A surface that mixes charged groups with aromatic and aliphatic side chains poses a chemical problem: a binder must cover the nonpolar parts while compensating the charges for any water it displaces. Such a site lies across the strands, loops and helices of our target, an archaeal DUF4258 domain-containing protein, of which the sequence may represent a single domain. The binder is a 117-residue nanobody. All structures and outcomes here are computational predictions, judged at the interface, and none is measured.

Target sequence: MDINDIKEKIQINDYEISLHALEKSFERKIWKDDIEHAIMNGEIIEDYKDDKPYPSCLICGKTRDMQPIHIVCTYPPIVRIITIYFPDKDKWIDYKIRIK

Starting nanobody: EVQLVESGGGLVQTGGSLRLSCTASGSLSDFYNLGWYRQVPGTQYELVAGINMFGETDYEDSVKGRFTISRDNAKNTLYLQMNSLKPEDTGMYYCAGKLLEPYEESWGQGTQVTVSS

Residues are numbered sequentially along each chain, without an antibody numbering scheme. At the start, the binder's CDR1 and CDR2 loops meet target residues including S18, H20, K52, R80 and I82, while CDR3 extends over the target's Y48, V72 and Y85 and forms salt bridges nearby. Mutations always refer to the binder. Each variant is built from and compared with the baseline, the best design so far.

What happens with N33D in CDR1 and M53F in CDR2? The pair is predicted to be beneficial and becomes the baseline. The binder's M53 touches the target's H20, whereas F53 also reaches S18 and I82, as suits a broad, flat ring. At binder position 33, a hydrogen bond to the backbone of the target's K52 gives way to a carboxylate near the target's negative D51. The ring seems the likelier source of the gain, but neither mutation is tested alone.

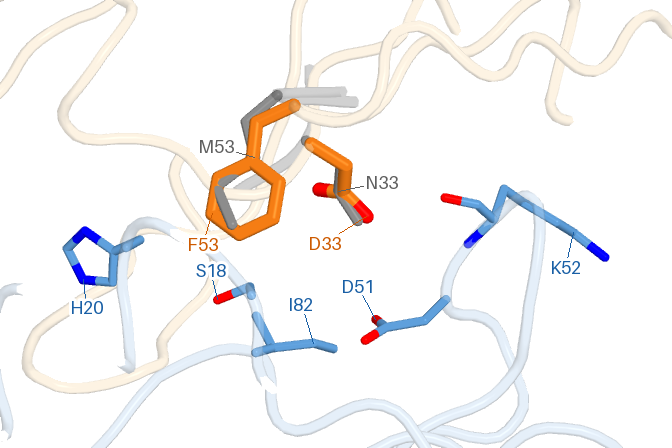
M53F and N33D near the target's S18, H20, D51, K52 and I82, with old side chains gray, new ones orange and target residues blue. Here and below, any dashes link polar atoms that lie close in one sampled model; the text follows the consensus of the predictions, so the two can differ.

How does D33F fare together with D58S in CDR2? This variant is computed to be strongly unfavorable. In the baseline, the binder's D33 lies near the target's D51, and its D58 only grazes the target's K52. Removing a like-charge pairing looks reasonable, yet the complex can no longer be modelled with confidence, so there are no reliable new contacts to explain the result.

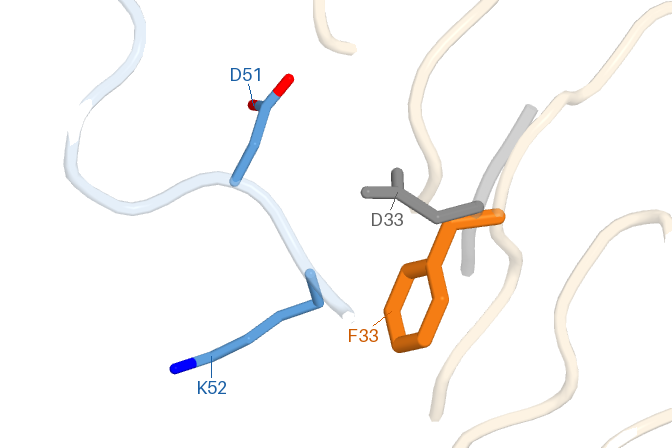
D33F beside the target's D51 and K52.

What about K98E and L100N in CDR3? Together they are expected to reduce affinity sharply, and the binder's placement becomes uncertain. Its K98 normally forms a salt bridge with the target's D51, which a glutamate would tend to repel. Its L100 rests against the target's H20 and T83, where asparagine offers less nonpolar surface. Either change could be responsible.

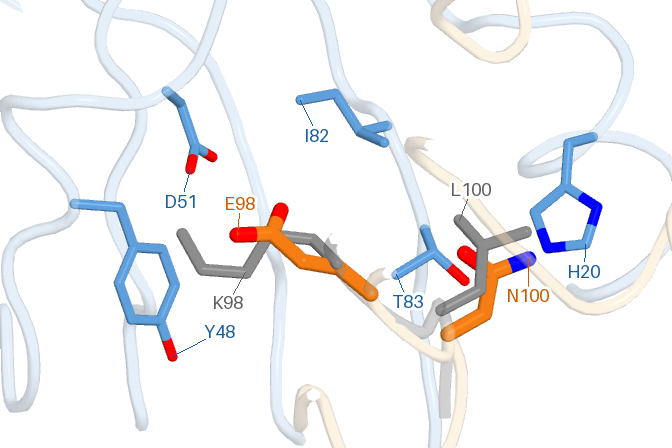
L100N and K98E with the target's H20, Y48, D51, I82 and T83.

What follows from Y103L and E104S, further along CDR3? The combination is predicted to be highly deleterious. In the baseline, the binder's Y103 lies against the target's Y48 and V72 and hydrogen-bonds to D51, while the binder's E104 pairs with the target's R98. Leucine lacks the ring and hydroxyl, and serine lacks the charge. These losses may explain why no dependable binding mode emerges.

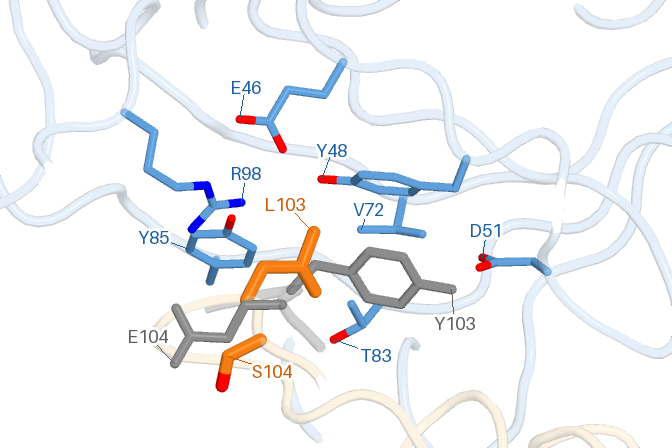
Y103L and E104S with the target's Y48, D51, V72, Y85 and R98.

What does Y103W do by itself? On this baseline it is computed to be very unfavorable. Tryptophan stays aromatic but replaces the hydroxyl that bonds to the target's D51 with a larger ring system and a differently placed donor. The predicted complex is too uncertain to show which difference matters.

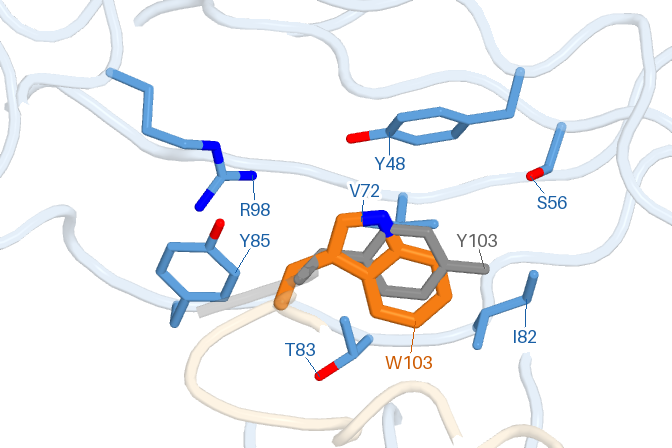
Y103W among the target's Y48, S56, V72, T83 and Y85.

And F54W, in CDR2? A large reduction in affinity is expected. The binder's F54 lies against the target's S18 and R80, and aromatic rings commonly sit well beside arginine. Tryptophan preserves that chemistry, so the old contacts do not explain why this variant cannot be placed reliably.

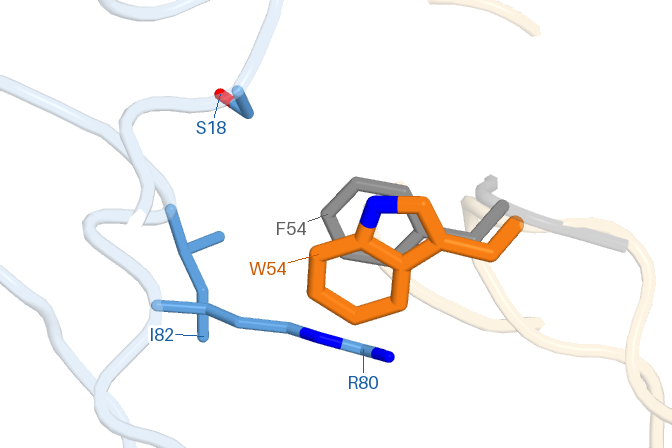
F54W next to the target's S18, R80 and I82.

How do F53Y and E104W perform? They are predicted to be strongly deleterious, leaving the structure of the complex in doubt. The first adds a hydroxyl to the ring that covers the target's S18, H20 and I82. The second removes the charge that pairs with the target's R98. Their effects cannot be separated.

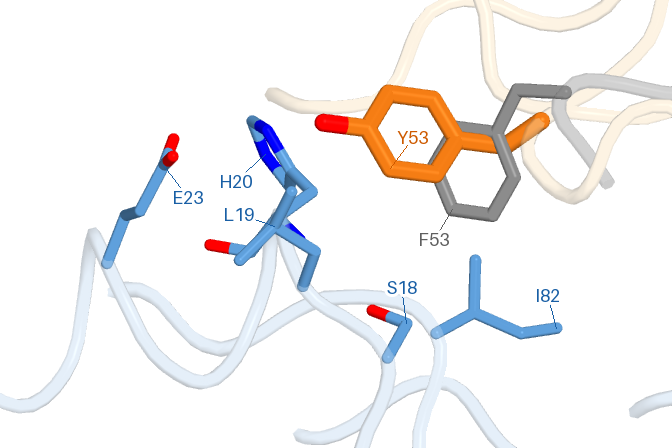
F53Y with the target's S18, H20, E23 and I82.

What is the effect of E56Q in CDR2 with Y103N? The computed effect is very unfavorable, with no trustworthy arrangement of the two proteins. The binder's E56 touches the target's P53 and forms a salt bridge with R80, which neutral glutamine cannot reproduce. Asparagine at binder position 103 also gives up the ring against the target's Y48 and V72. Both losses are plausible causes.

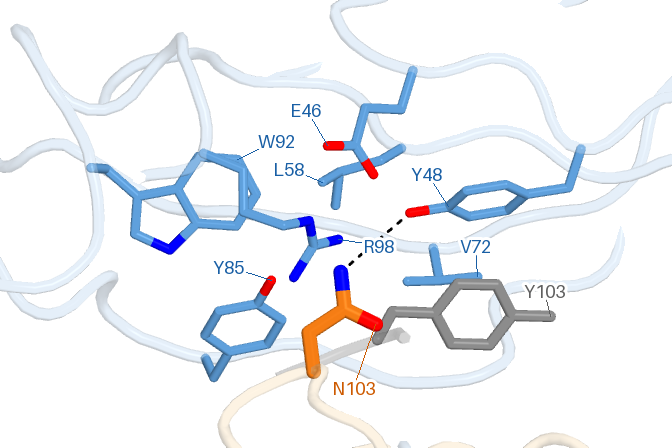
Y103N with the target's Y48, L58, V72, Y85 and R98.

Where does D33G lead? It is expected to reduce affinity, though less severely than the other losses so far. Glycine removes the negative charge near the target's D51 and makes no persistent target contact. The contacts alone do not explain the decline. Aspartate may help shape CDR1, or glycine may leave the loop too flexible.

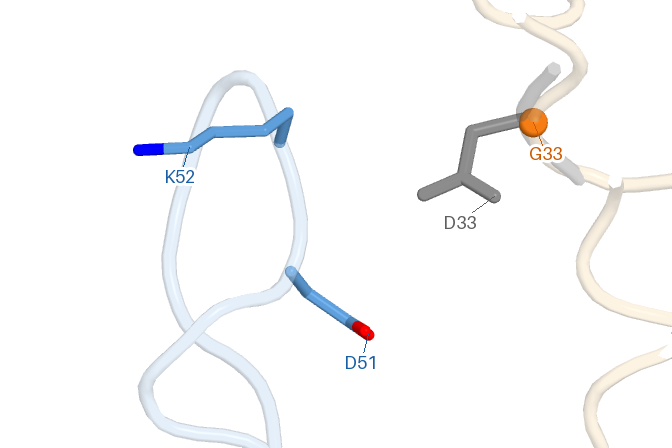
D33G near the target's D51 and K52.

What comes of D33E with Y103H? This pair is predicted to be severely deleterious, and its docking is unreliable. Glutamate keeps the negative charge at binder position 33, near the target's D51, on a longer side chain. Histidine offers the target's Y48 and V72 a smaller, more polar ring than tyrosine. Neither can be blamed individually.

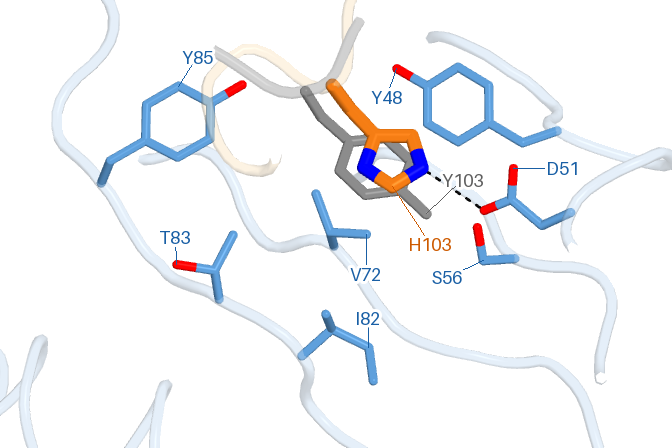
Y103H with the target's Y48, D51, S56, V72 and Y85.

How does D58F in CDR2 fare? It is expected to enhance affinity greatly and joins the baseline. Where the binder's D58 hardly meets the target's K52, F58 lies against it. Lysine has a long hydrocarbon stem beneath its charge, and a ring can plausibly cover that stem better than a short carboxylate can.

CDR3 adjusts too: the binder's K98 gains contact with the target's Y48, and its Y103 with the target's S56. Hydrogen bonds from the binder's L100 backbone to the target's T83 and from its Y103 to the target's D51 disappear, so neither appears essential.

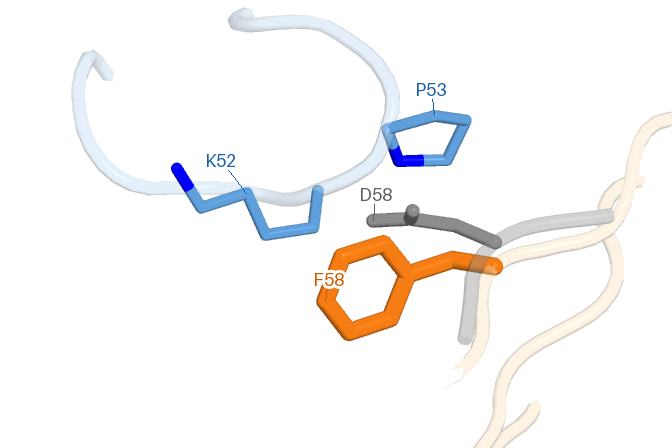
D58F beside the target's K52 and P53.

What happens with F54L and K98Y? The variant is computed to be strongly unfavorable and cannot be positioned with confidence. Leucine removes the aromatic face next to the target's S18 and R80. Tyrosine might in principle suit the target's Y48, but it cannot replace the salt bridge between the binder's K98 and the target's D51.

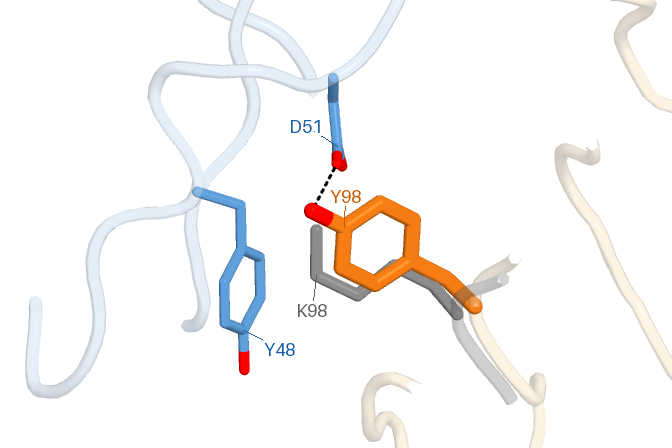
K98Y with the target's Y48 and D51.

What about F53M with F58N? Affinity is expected to fall steeply. The binder's M53 keeps contact with the target's H20 and I82 but loses S18. Its N58 only brushes the target's K52, and its framework residue L47 loses that lysine as well. The hydrogen bonds to the target's T83 and D51 return without rescuing the variant, which suggests that coverage by one or both rings matters more.

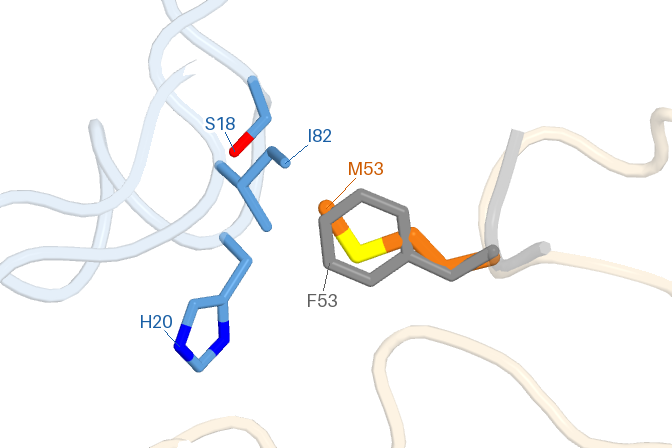
F53M against the target's S18, H20 and I82.

How do Y32L in CDR1 and L100E in CDR3 behave? The prediction is highly deleterious, with no well-defined complex. In the baseline, the binder's Y32 touches the target's I82, and its L100 touches the target's H20 and T83. Shrinking the first may lose coverage, while charging the second may impose a cost for displacing water.

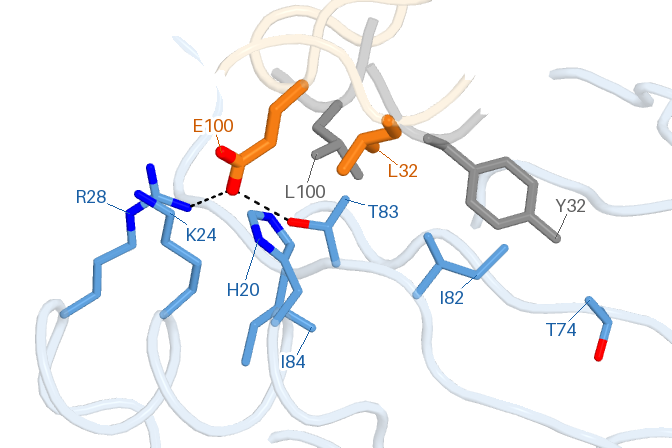
L100E and Y32L with the target's H20, K24, R28, T83 and I82.

What results from F54R with F58Q? These mutations are computed to be very unfavorable, and the binding geometry is uncertain. Arginine would put a positive charge beside the target's R80, while glutamine removes the ring that covers the target's K52. Both are credible liabilities.

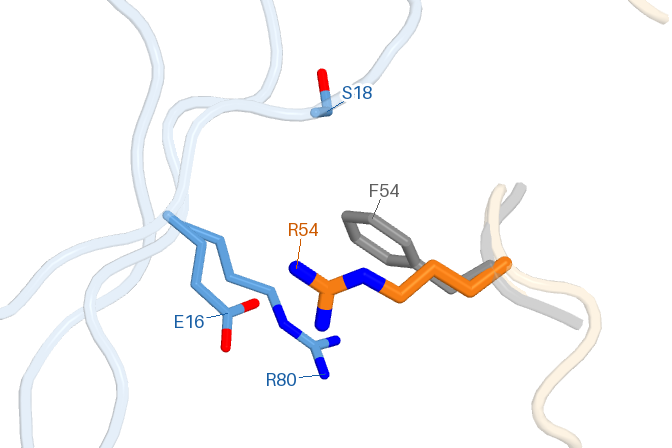
F54R near the target's E16, S18 and R80, with the variant laid onto the earlier design's pose.

What does P102F do in CDR3? It is predicted to be strongly deleterious. The binder's P102 touches the target's Y85, whereas F102 also reaches D88 and K91 and makes backbone hydrogen bonds to the target's Y85 and R98. The binder's E104 gains a salt bridge to the target's K91, and its L100 regains the backbone bond to the target's T83.

However, the side chains of the binder's L100, E101 and Y103 lose their packing with the target's T83, Y85 and S56, respectively. Proline may hold the loop in a useful shape that the added contacts cannot make up for.

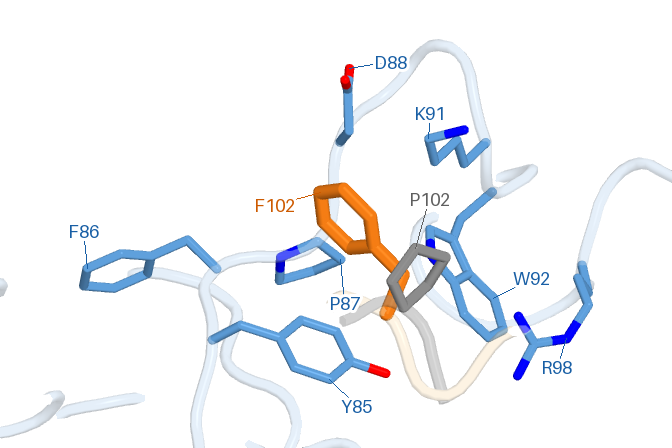
P102F with the target's Y85, D88, K91 and R98.

What is the outcome of F54K alone? It is expected to reduce affinity substantially, and the model no longer places the binder securely. Lysine replaces the ring against the target's S18 and R80 with a flexible, positive side chain. Lost packing and repulsion from the arginine could both contribute.

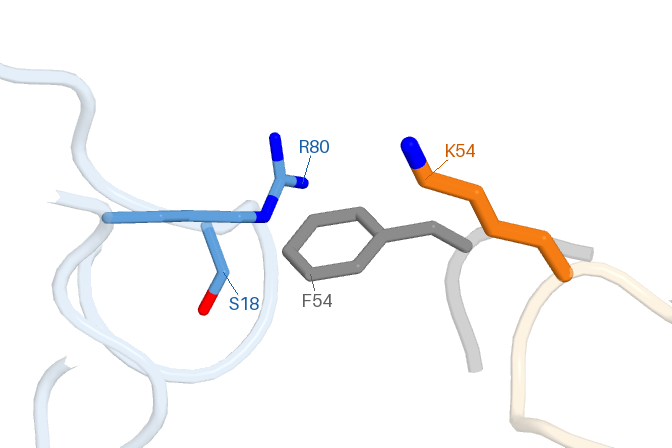
F54K beside the target's S18 and R80.

And F54D combined with K98Y? The pair is computed to be highly unfavorable, again without a reliable complex. Aspartate could in principle pair with the target's R80, but it sacrifices the ring, and tyrosine removes the salt bridge to the target's D51. With K98Y present, this variant says little about aspartate itself.

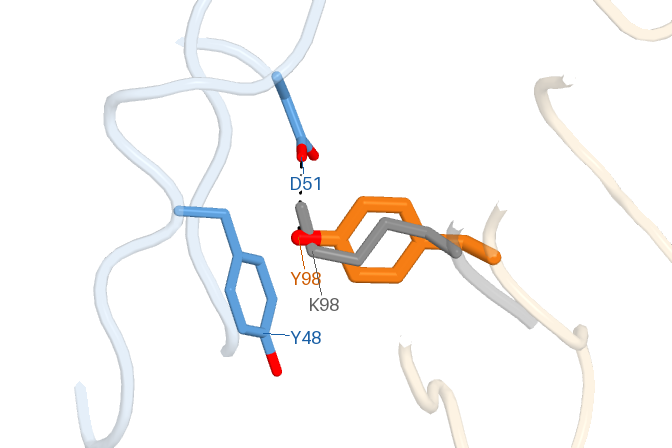
K98Y near the target's Y48 and D51.

What happens when F54W and Y103W are made together? The combination is predicted to be beneficial and becomes the baseline. The binder's W54 keeps contact with the target's S18 and R80 and extends to I82. Its W103 still meets the target's Y48 and V72, adds packing with T83 and Y85, and hydrogen-bonds to Y48 instead of S56. The backbone bond to the target's R98 remains, while that to Y85 goes.

Nearby, the binder's E101 and P102 leave the target's Y85, with E101 gaining a salt bridge to the target's K24 and P102 touching its K91. The binder's E104 loses its salt bridge to the target's R98. Broader aromatic coverage may explain the gain. Each tryptophan alone is strongly unfavorable on the earlier baseline with D58, so they may depend on each other, on F58, or on both.

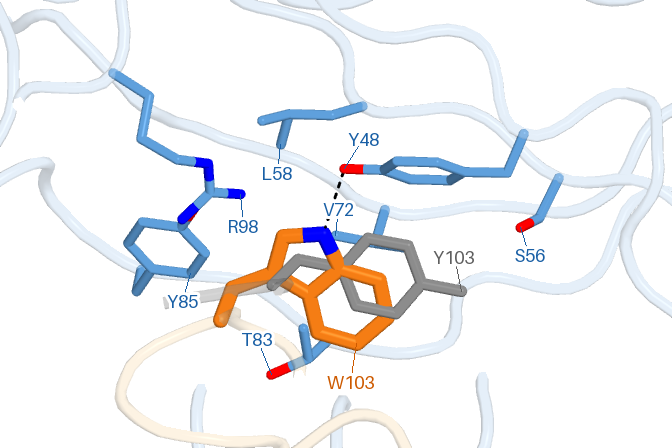
Y103W with the target's Y48, S56, V72, T83, Y85 and R98.

The best design overall carries N33D, M53F, F54W, D58F and Y103W. Its interface is modelled with confidence, and it is expected to bind much more strongly than the starting nanobody.

Final nanobody: EVQLVESGGGLVQTGGSLRLSCTASGSLSDFYDLGWYRQVPGTQYELVAGINFWGETFYEDSVKGRFTISRDNAKNTLYLQMNSLKPEDTGMYYCAGKLLEPWEESWGQGTQVTVSS

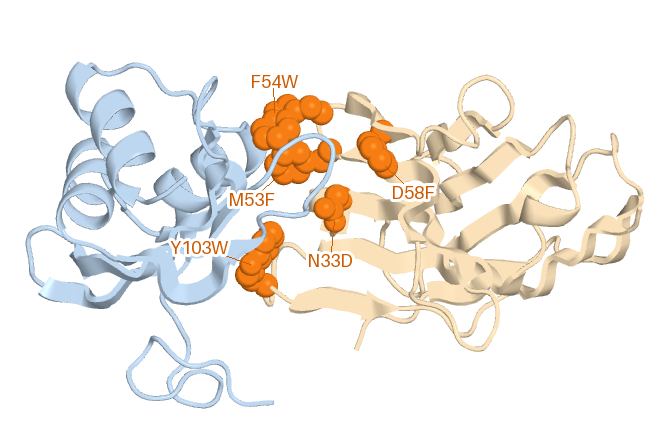
The whole final complex, with the target pale blue, the binder pale orange and the side chains that differ from the start as orange spheres.

For this target, the predictions favor aromatic coverage supported by complementary charges. The clearest case is phenylalanine at binder position 58, against the target's K52. They also favor rings at binder positions 53 and 54, over the target's S18, H20, R80 and I82, and at binder position 103, against the target's Y48 and V72. Tryptophans at 54 and 103 are favored only as a pair, with F58 present.

Around these rings, the best model keeps the binder's E56 paired with the target's R80, its K98 with the target's D51, and its E101 with the target's K24 and R28. It also keeps the binder's Y32 and L100 against the target's I82 and H20, although none of these binder residues is tested alone. Single mutations support proline over phenylalanine at binder position 102 and aspartate over glycine at 33, despite the nearby like charge.

The predictions argue against a positive side chain at binder position 54 and, less directly, against trading the interface rings for smaller or polar residues or removing the charge at binder position 98. They also caution against assuming that extra hydrogen bonds improve a design, or that a mutation behaves the same way on every baseline.